Scientist: A loop histidine, with a second histidine on a nearby helix, marks this site on the ascorbate-specific PTS system EIIA component of Mycoplasma pneumoniae. The binder is a nanobody.

Target: MTKLDFKAVLKQHHTVRLHQTAQDWKQAIQLCIHPLIAAKLVQPAYFDDILKSVAQYGPYFIIAENVAMPHAQNNGTVQQNCFSLVTLKEPVYFDNDPRPVRLLIGLAATSAAIHTTEALPQIAALVEDTQVVKDLLDCCDETSLFAVIDRVNLHKYLT

Starting nanobody: EVQLVESGGGLVQPGGSLRLSCAASGFNISFFVAIGWVRRAPGKGEELVAYIRPNSGTTDYADSVKGRFTISADISKNTAYLQMNSLRVEDTAVYYCAKAFDTPFGPFDHWGQGTLVTVSS

Structure prediction before any mutation:
Amino acid sequence: MTKLDFKAVLKQHHTVRLHQTAQDWKQAIQLCIHPLIAAKLVQPAYFDDILKSVAQYGPYFIIAENVAMPHAQNNGTVQQNCFSLVTLKEPVYFDNDPRPVRLLIGLAATSAAIHTTEALPQIAALVEDTQVVKDLLDCCDETSLFAVIDRVNLHKYLT
Amino acid sequence: EVQLVESGGGLVQPGGSLRLSCAASGFNISFFVAIGWVRRAPGKGEELVAYIRPNSGTTDYADSVKGRFTISADISKNTAYLQMNSLRVEDTAVYYCAKAFDTPFGPFDHWGQGTLVTVSS
């Protein structure tokens, strides 16, 4: 039985940051992960693990137009299942990749099973519709952001 | 509901060819998923034969089938394919299509019912 709820986690830990500025993709990932570190949901090394994963696999977590989902394998650095949500004023680009990124959803899961069966399905349901992504990017405050999220059936792909 | 439906199996002689199809419904194969073909021969465990990430076109193959099998996807038909050439008796198995979200870390989360491929003279 799933206990992981995308909206509830964002609210509980205050991990939404709207219309931020990042000079490059590393800073964009840092904006996603730092709130998780500050809330003690992940250890600082989780950020380094994400950078290692990008070095090994490329930007595998660019998951839709304008959308990245920074995450890494849990090597003992994830204390609680969690999410963050960051929107950028201007897009960032990963090295040698023409896809712009303005929406970043940070993700940390304590196990591969939770990652694939609870976390990813909710994010996939949220961002698969380009109009939903556009509406999320336009949000100037958390009230409007959560109203957009509430229009989406986040359970669409949950089993 | 997520569904994967395999087709194209059958009886073929050694050295022959078959093309397997995996028709997907309830999700978009271009949206950060990986599609794999897994086979199970009688009395054997499961073997991941081929793998595609349709959004990037990235593919990978088991050593046992490299150079003989090709995985592909047609996004407009929401369908993945496995072209099997130069078939051998040891390729005889039930072939399953499976999906995972597009991540190097997660397992397959949905499976088809399988299609039987028999390679014999």
């Amino acid at each position: 039985m799933t206990k992981l709820d995308f909206k509830a986690v964002l609210k509980q830990h205050h991990t939404v940051r709207l219309h931020q500025t990042a000079q490059d993709w590393k800073q964009a990932i840092q904006l996603c992960i730092h709130p998780l570190i500050a809330a003690k949901l992940v250890q600082p090394a989780y950020f380094d693990d994400i950078l290692k994963s990008v070095a090994q696999y490329g930007p595998y977590f660019i998951i839709a137009e304008n959308v990245a989902m920074p995450h890494a394998q849990n090597n003992g650095t994830v204390q609680q299942n969690c999410f963050s949500l960051v929107t950028l004023k201007e897009p960032v680009y990963f090295d040698n990749d023409p896809r712009p990124v303005r929406l970043l959803i940070g993700l940390a899961a304590t196990s591969a099973a939770i990652h694939t069966t609870e976390a990813l399905p909710q994010i996939a349901a949220l961002v698969e519709d380009t109009q939903v992504v556009k509406d999320l990017l336009d949000c100037c405050d958390e009230t409007s952001l959560f109203a957009v999220i509430d229009r989406v059936n986040l359970h669409k792909y949950l089993t | 509901e997520v569904q994967l439906v395999e087709s194209g199996g059958g009886l073929v002689q050694p050295g022959g060819s078959l093309r397997l199809s995996c028709a997907a419904s309830g999700f978009n194969i271009s949206f950060f998923v990986a599609i794999g073909w897994v086979r199970r021969a009688p009395g054997k465990g499961e073997e991941l034969v081929a793998y595609i990430r349709p959004n990037s076109g990235t593919t990978d193959y088991a050593d046992s089938v490299k150079g003989r099998f090709t995985i592909s996807a047609d996004i407009s038909k929401n369908t993945a394919y496995l072209q099997m050439n130069s078939l051998r008796v040891e390729d005889t198995a039930v072939y399953y299509c499976a999906k995972a979200f597009d991540t190097p870390f997660g397992p397959f989360d949905h499976w088809g019912q399988g299609t039987l491929v028999t390679v014999s003279s």

Colleague: Every structure and every effect on binding here is a computed prediction, not a measurement. Numbering runs sequentially along each chain rather than by an antibody scheme. Each design makes substitutions in the best nanobody so far, the template, and is compared with it.

Scientist: What does phenylalanine 31 to lysine do in CDR1?

Colleague: The starting nanobody has no reliable placement on the target, so its contacts are unknown. The substitution is predicted to weaken binding and is dropped. The placement stays uncertain, offering no explanation.

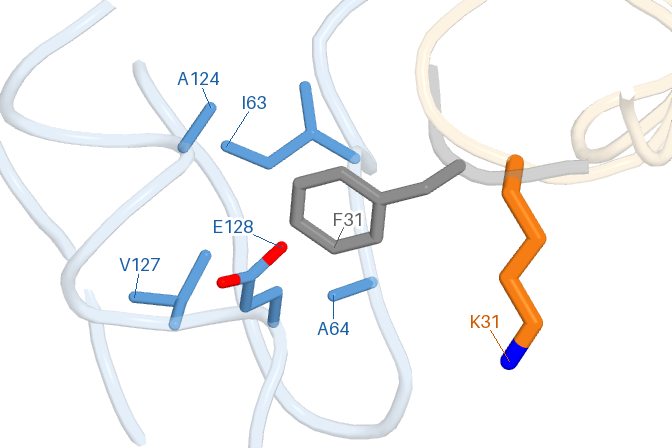
Phenylalanine 31 to lysine, with the old side chain gray, the new one orange, and target residues including Ala124, Val127 and Glu128 blue. Only one of the repeated predictions is pictured each time, with dashes for its possible hydrogen bonds; some don't hold up in repeat predictions, and the text doesn't count them.

Scientist: And phenylalanine 101 to tyrosine, in CDR3?

Colleague: It scores about level with the template, which stays. Neither complex is modelled well enough to locate the added hydroxyl.

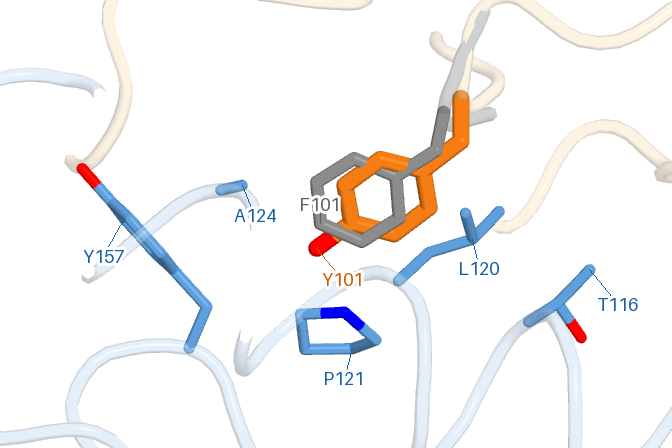
Phenylalanine 101 to tyrosine, with target Leu120, Pro121 and Ala124.

Scientist: What about phenylalanine 105 to proline, in the same loop?

Colleague: That probably scores below the template and is set aside. Contacts are unreliable both before and after.

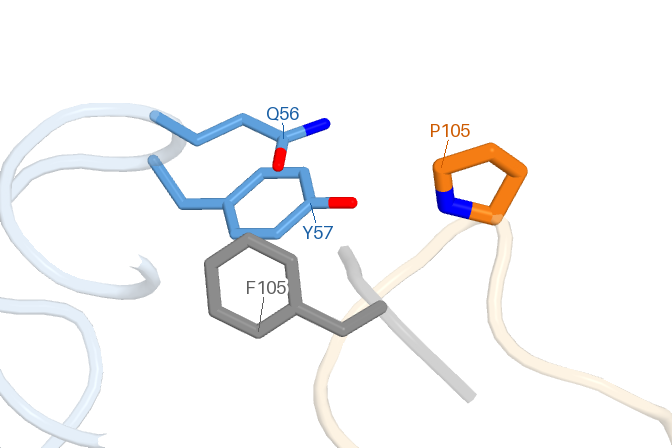
Phenylalanine 105 to proline, with the old binder overlaid on the new pose near target Gln56 and Tyr57.

Scientist: And proline 107 to glutamate, also in CDR3?

Colleague: The proline has no dependable contacts. Replacing it is predicted to strengthen binding greatly, and this design becomes the template. The nanobody now has a credible placement, with its Glu107 grazing target Ala112 and Thr116. Such light contact suggests that freeing the backbone from proline's ring may matter more than new packing.

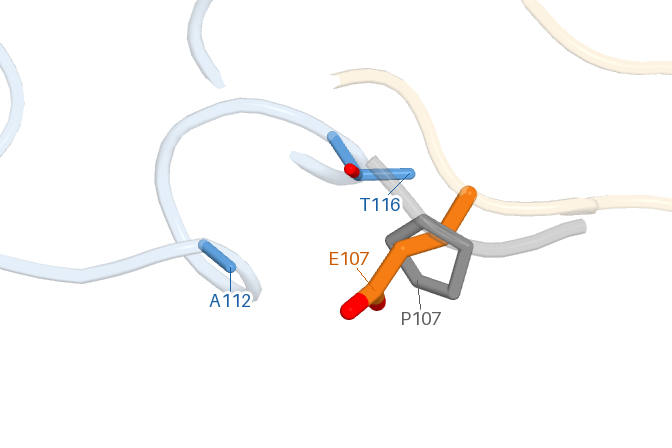
Proline 107 to glutamate, with target Ala112 and Thr116.

Scientist: Suppose we combine asparagine 28 to threonine, asparagine 55 to serine and glycine 106 to alanine.

Colleague: The asparagines, in CDR1 and CDR2, make no lasting target contact, while the CDR3 glycine brushes target Thr116. The combination is expected to hurt and is not kept. Binder Thr28 and Ser55 stay clear of the target, and Ala106 lightly meets target His115, Thr116 and Leu120. Binder Thr103 switches its hydrogen bond from target His71 to His115 and rests against His71 and Leu120. This design alone cannot assign blame.

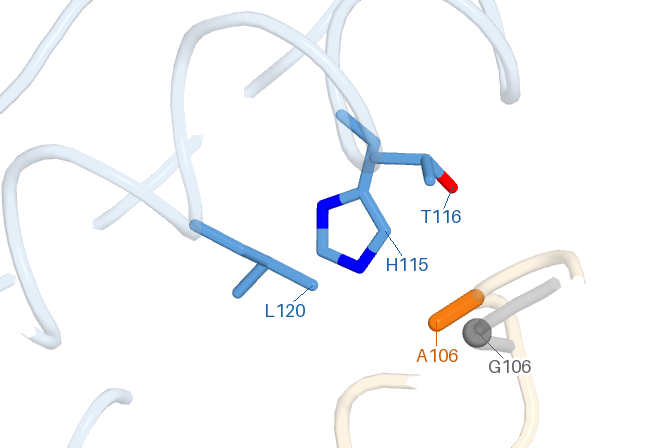
Glycine 106 to alanine, with target His115, Thr116 and Leu120.

Scientist: What about glycine 106 to histidine, at that light contact with target Thr116?

Colleague: It scores far below the template. The histidine finds no stable partner. Binder Phe101 loses target Ala124, binder Phe105 loses target Ala72, and binder Thr103 loses its hydrogen bond to target His71, although CDR1 gains target Met69 and Tyr157. A bulky ring here probably displaces CDR3.

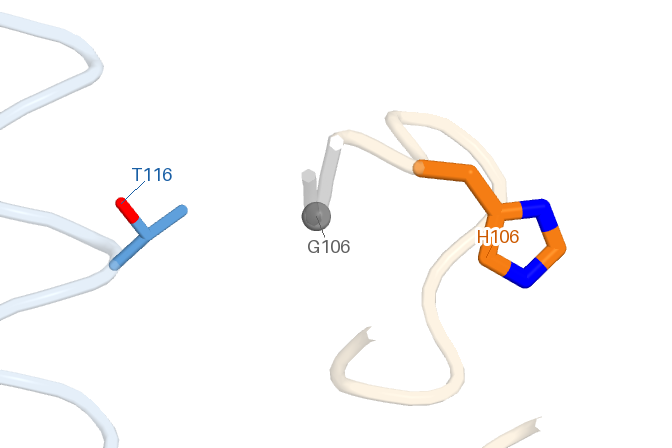
Glycine 106 to histidine, with target Thr116.

Scientist: And asparagine 55 to serine with glycine 106 to alanine?

Colleague: Of the old pair, only the glycine reaches the target. This design scores slightly above the template and replaces it. Binder Ala106 skims target His115, Thr116 and Leu120, and binder Thr103 gains packing against that leucine. The methyl may steady the loop, though neither substitution is isolated. The earlier triple differs only by asparagine 28 to threonine, so that substitution is expected to hurt, for reasons the contacts don't reveal.

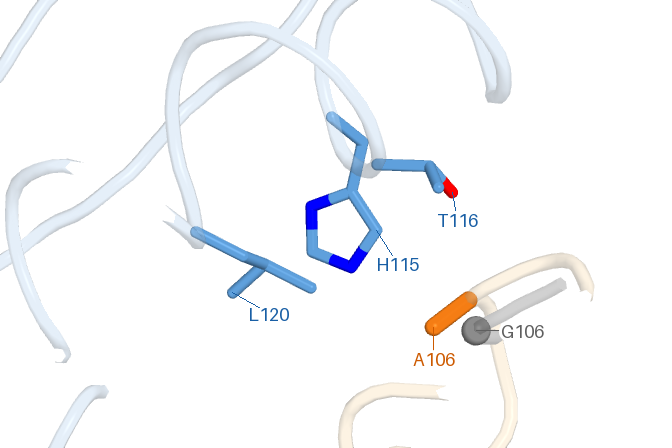
Glycine 106 to alanine, beside target His115, Thr116 and Leu120.

Scientist: What does valine 33 to serine do in CDR1?

Colleague: The valine has no consistent target contact. Predicted binding is essentially unchanged, so the template stays. Serine finds no partner either, and binder Phe31 loses target Ala64 at no apparent cost.

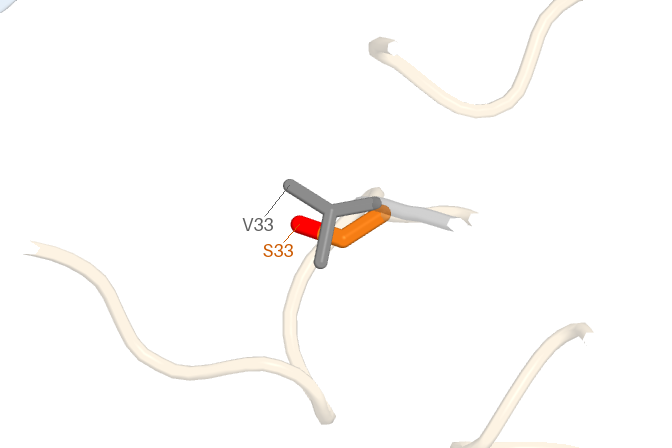
Valine 33 to serine, with no target residue near enough to draw.

Scientist: How about phenylalanine 32 to leucine with phenylalanine 101 to tyrosine?

Colleague: In CDR1, Phe32 lies against target Ile63, Leu120 and Ala124, while binder Phe101 covers target Leu120, Pro121 and Ala124. The pair scores on a par with the template and is not adopted. The smaller leucine keeps only Ile63, the tyrosine keeps the old ring's partners, and binder Phe27 gains target Tyr157. Both substitutions may be tolerated, or their effects may cancel.

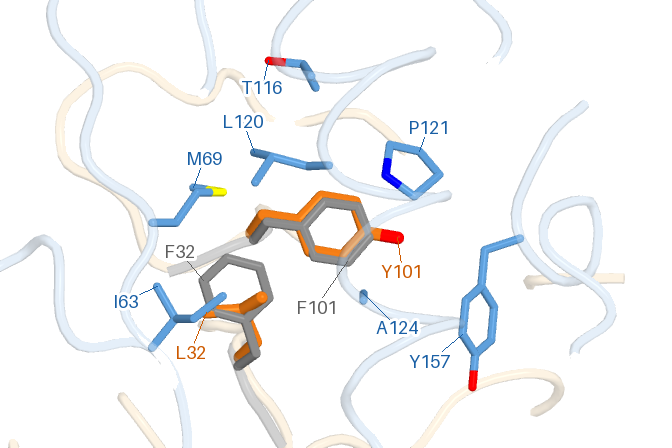
Phenylalanine 32 to leucine and phenylalanine 101 to tyrosine, with target Ile63, Leu120, Pro121 and Ala124.

Scientist: And serine 30 to glycine, threonine 58 to serine and phenylalanine 101 to tyrosine together?

Colleague: Ser30 in CDR1 and Thr58 in CDR2 have no regular partners, while the ring sits on that same nonpolar patch. The set is expected to help slightly, and all of it enters the template. Contacts are unchanged, so they neither explain the gain nor single out a substitution.

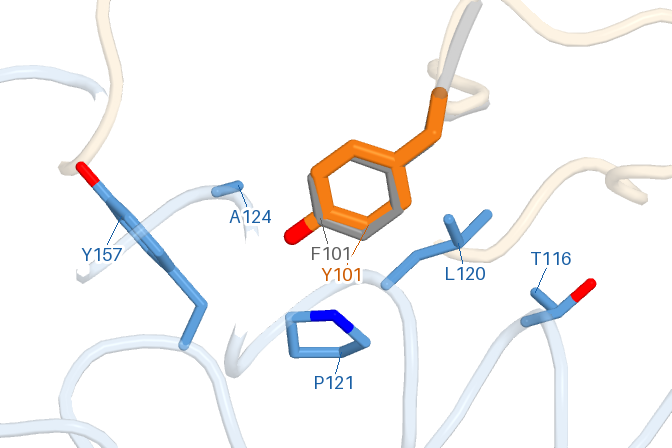
Phenylalanine 101 to tyrosine, beside target Leu120, Pro121 and Ala124.

Scientist: What does phenylalanine 105 to proline do in this template?

Colleague: Here the ring nestles among target Tyr57, Tyr60, His71, Ala72 and Gln73. The substitution is predicted to weaken binding sharply. Proline retains only Gln73. Binder Phe31 and Tyr101 lose target Ala64 and Ala124 respectively, and binder Glu107 loses a backbone hydrogen bond to target Thr116, though binder Phe32 gains target Met69. Proline likely leaves an aromatic pocket unfilled while constraining the loop.

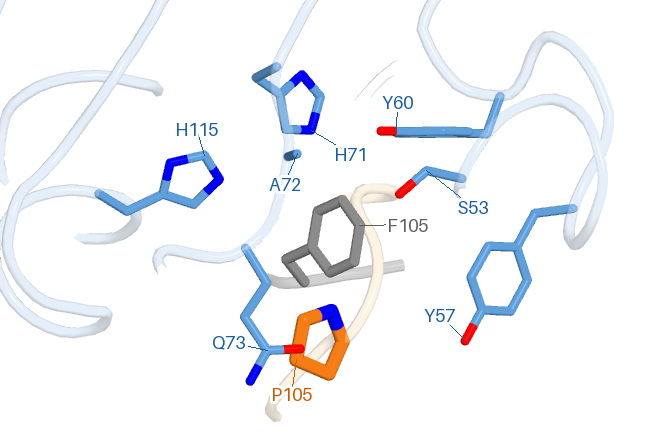
Phenylalanine 105 to proline, with target Tyr57, Tyr60, His71, Ala72 and Gln73.

Scientist: And threonine 103 to asparagine, in CDR3?

Colleague: The threonine presses against target His71 and Leu120 and hydrogen-bonds to His115. Asparagine scores below it, despite bonding to both histidines and keeping Leu120. Threonine's compact, branched shape may fit better, and an added hydrogen bond need not repay the cost of taking an amide out of water.

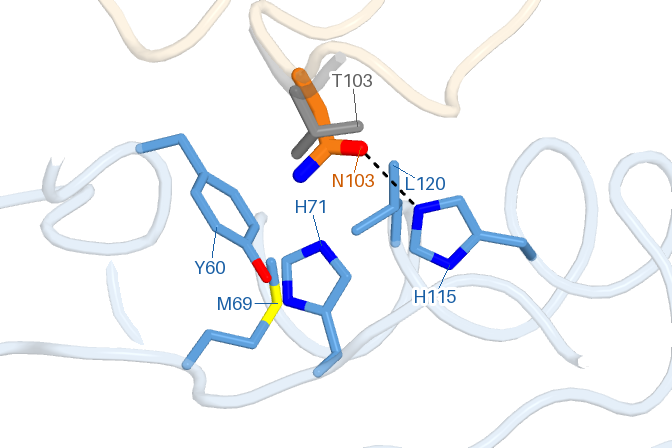
Threonine 103 to asparagine, with target His71, His115 and Leu120.

Scientist: What about phenylalanine 27 to tyrosine, in CDR1?

Colleague: The phenylalanine only just reaches target Tyr157. Tyrosine is predicted to strengthen binding slightly and joins the template. It sits more fully against Tyr157, which plausibly explains the gain, while binder Phe31 loses target Ala64.

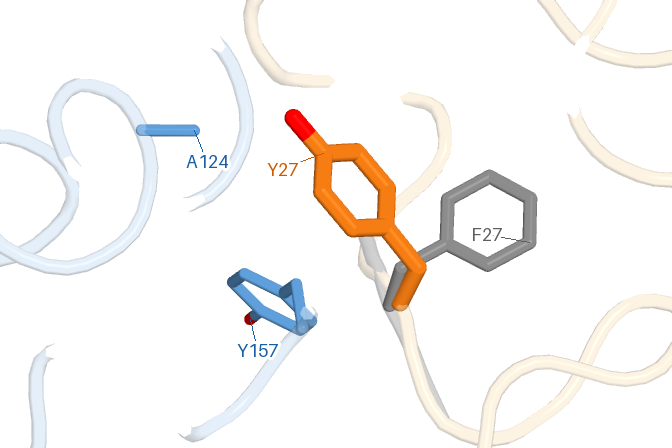
Phenylalanine 27 to tyrosine, with target Ala124 and Tyr157.

Scientist: How does glutamate 107 to tryptophan fare?

Colleague: The glutamate leans on target Ala112, and its backbone hydrogen-bonds to target Thr116. Tryptophan is expected to hurt, so glutamate stays. The new residue keeps both interactions and adds target Ala113, and binder Phe31 regains target Ala64, but binder Thr103 loses its bond to target His115. The bulk may shift the loop enough to outweigh the added packing.

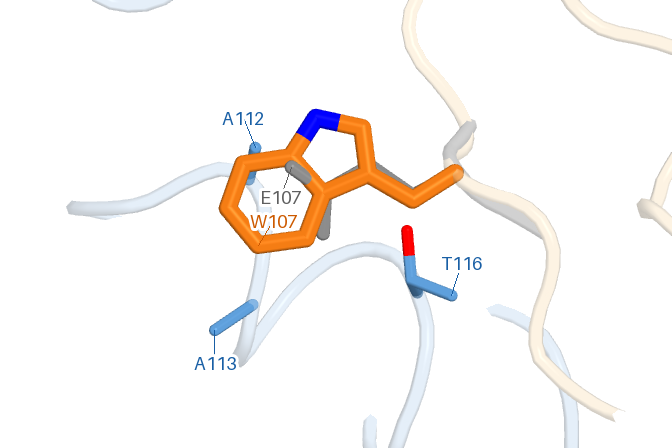
Glutamate 107 to tryptophan, with target Ala112, Ala113 and Thr116.

Scientist: And proline 104 to leucine, in CDR3?

Colleague: The proline rests on target Tyr57 and Tyr60. Leucine makes no clear difference to predicted binding and is not kept. It holds both tyrosines and adds backbone hydrogen bonds to target His71 and His115. Binder Thr103 trades His115 for target Met69 and a bond to the Tyr60 backbone. Among the binder's rings, Phe31 gains target Ala64, while Phe32 and Phe105 lose target Leu120 and Tyr57 respectively. Gains and losses seem to balance.

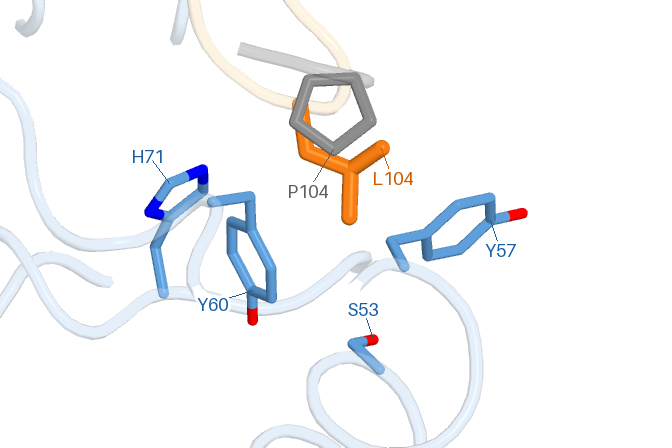
Proline 104 to leucine, with target Tyr57, Tyr60 and His71.

Scientist: Suppose we combine tyrosine 27 to phenylalanine, tyrosine 101 to phenylalanine and alanine 106 to glycine.

Colleague: The first tyrosine meets target Tyr157, the second covers target Leu120, Pro121 and Ala124, and the alanine grazes the helix around target Thr116. This design scores below the template. Both rings keep their partners, but the glycine loses touch. Binder Thr103 exchanges its packing on target His71 and its bond to His115 for a bond to His71, and binder Glu107 loses target Ala112. A looser CDR3 could be responsible, but the substitutions cannot be separated.

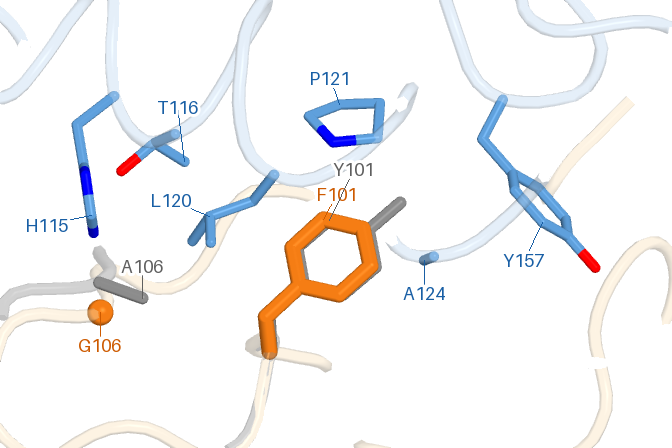
Tyrosine 101 to phenylalanine and alanine 106 to glycine, with target His115, Thr116, Leu120, Pro121 and Ala124.

Scientist: What about glutamate 107 to proline, where the glutamate meets target Ala112 and bonds to Thr116?

Colleague: That is predicted to weaken binding. Proline touches Thr116 without the hydrogen bond, binder Phe32 and Tyr101 both lose target Ala124, and binder Thr103 loses its bond to target His115. Proline's rigidity and missing backbone NH would explain both this and the earlier, opposite substitution.

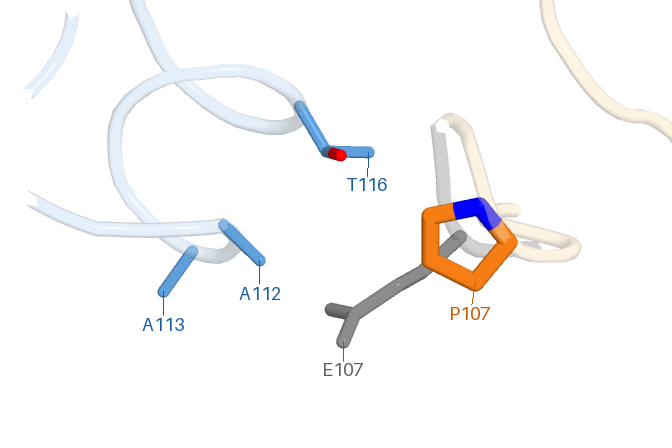
Glutamate 107 to proline, with target Ala112, Ala113 and Thr116.

Scientist: And tyrosine 101 to arginine, over target Leu120, Pro121 and Ala124?

Colleague: It scores far below the template, and the nanobody can no longer be placed reliably. A flexible, charged side chain probably suits that nonpolar patch poorly, whereas phenylalanine and tyrosine both cover it.

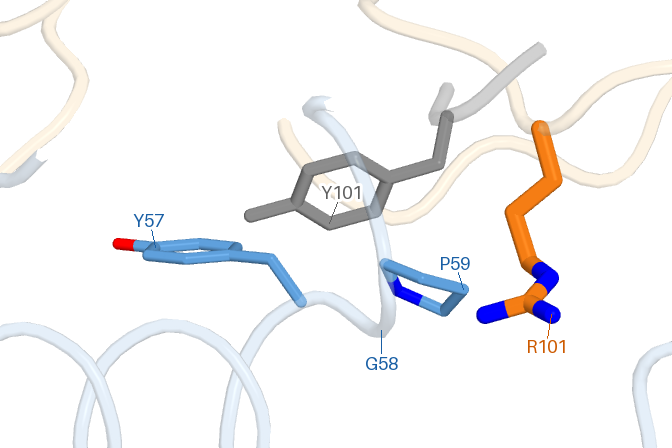
Tyrosine 101 to arginine, with the old binder overlaid on the new pose near target Tyr57, Gly58 and Pro59.

Scientist: How about phenylalanine 105 to leucine?

Colleague: The ring occupies the pocket of target Tyr57, Tyr60, His71, Ala72 and Gln73. Leucine is expected to hurt and is dropped. It reaches only target Gln73 and His115, and binder Glu107 loses target Ala112. Taken with proline, this suggests the pocket prefers a broad, flat ring to a merely hydrophobic side chain.

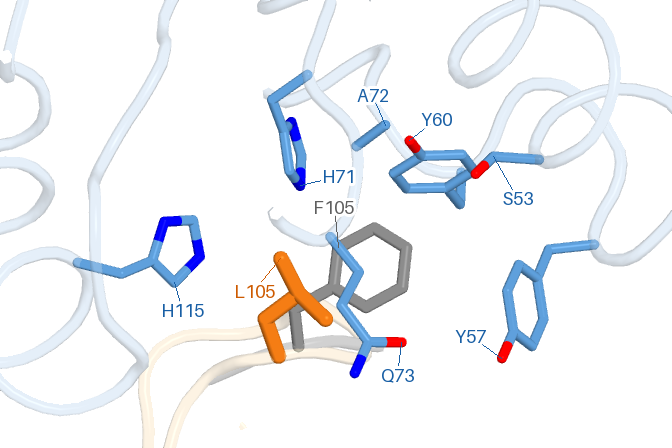
Phenylalanine 105 to leucine, with target Tyr57, Tyr60, His71, Gln73 and His115.

Scientist: Which design ranks highest overall?

Colleague: The one carrying Tyr27, Gly30, Ser55, Ser58, Tyr101, Ala106 and Glu107. It scores far above the start, with a confidently predicted interface.

Its sequence: EVQLVESGGGLVQPGGSLRLSCAASGYNIGFFVAIGWVRRAPGKGEELVAYIRPSSGSTDYADSVKGRFTISADISKNTAYLQMNSLRVEDTAVYYCAKAYDTPFAEFDHWGQGTLVTVSS

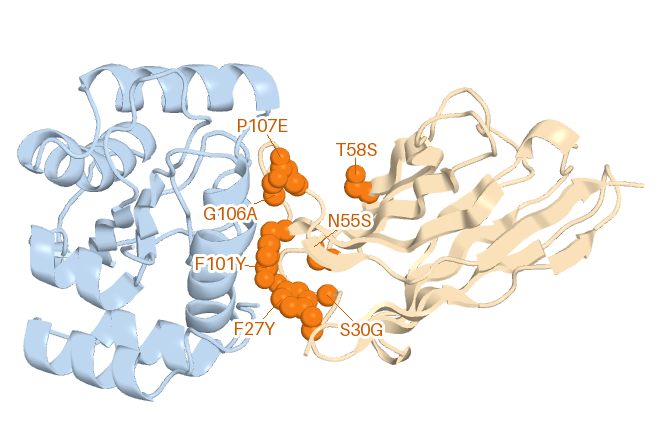
The final complex, with the target pale blue, the binder pale orange and side chains that differ from the start as orange spheres.

Scientist: So what does this target want from a binder?

Colleague: The predictions favor an interface led by CDR3. They prefer phenylalanine at binder position 105, among target Tyr57, Tyr60 and His71, and tyrosine or phenylalanine at 101, over target Leu120, Pro121 and Ala124. Between those, threonine at 103 suits the target's histidines, and 104 accepts proline or leucine. Position 106 does best small, and 107 as glutamate, with its backbone free to bond to target Thr116. Outside CDR3, binder Phe31 and Phe32 extend the packing around target Ala124, while binder Tyr27 and framework Val2 meet target Tyr157.

In the binder, the predictions argue against arginine at 101, asparagine at 103, proline or leucine at 105, histidine at 106, and proline or tryptophan at 107. They also disfavor lysine at 31 and threonine at 28, though without a clear structural reason.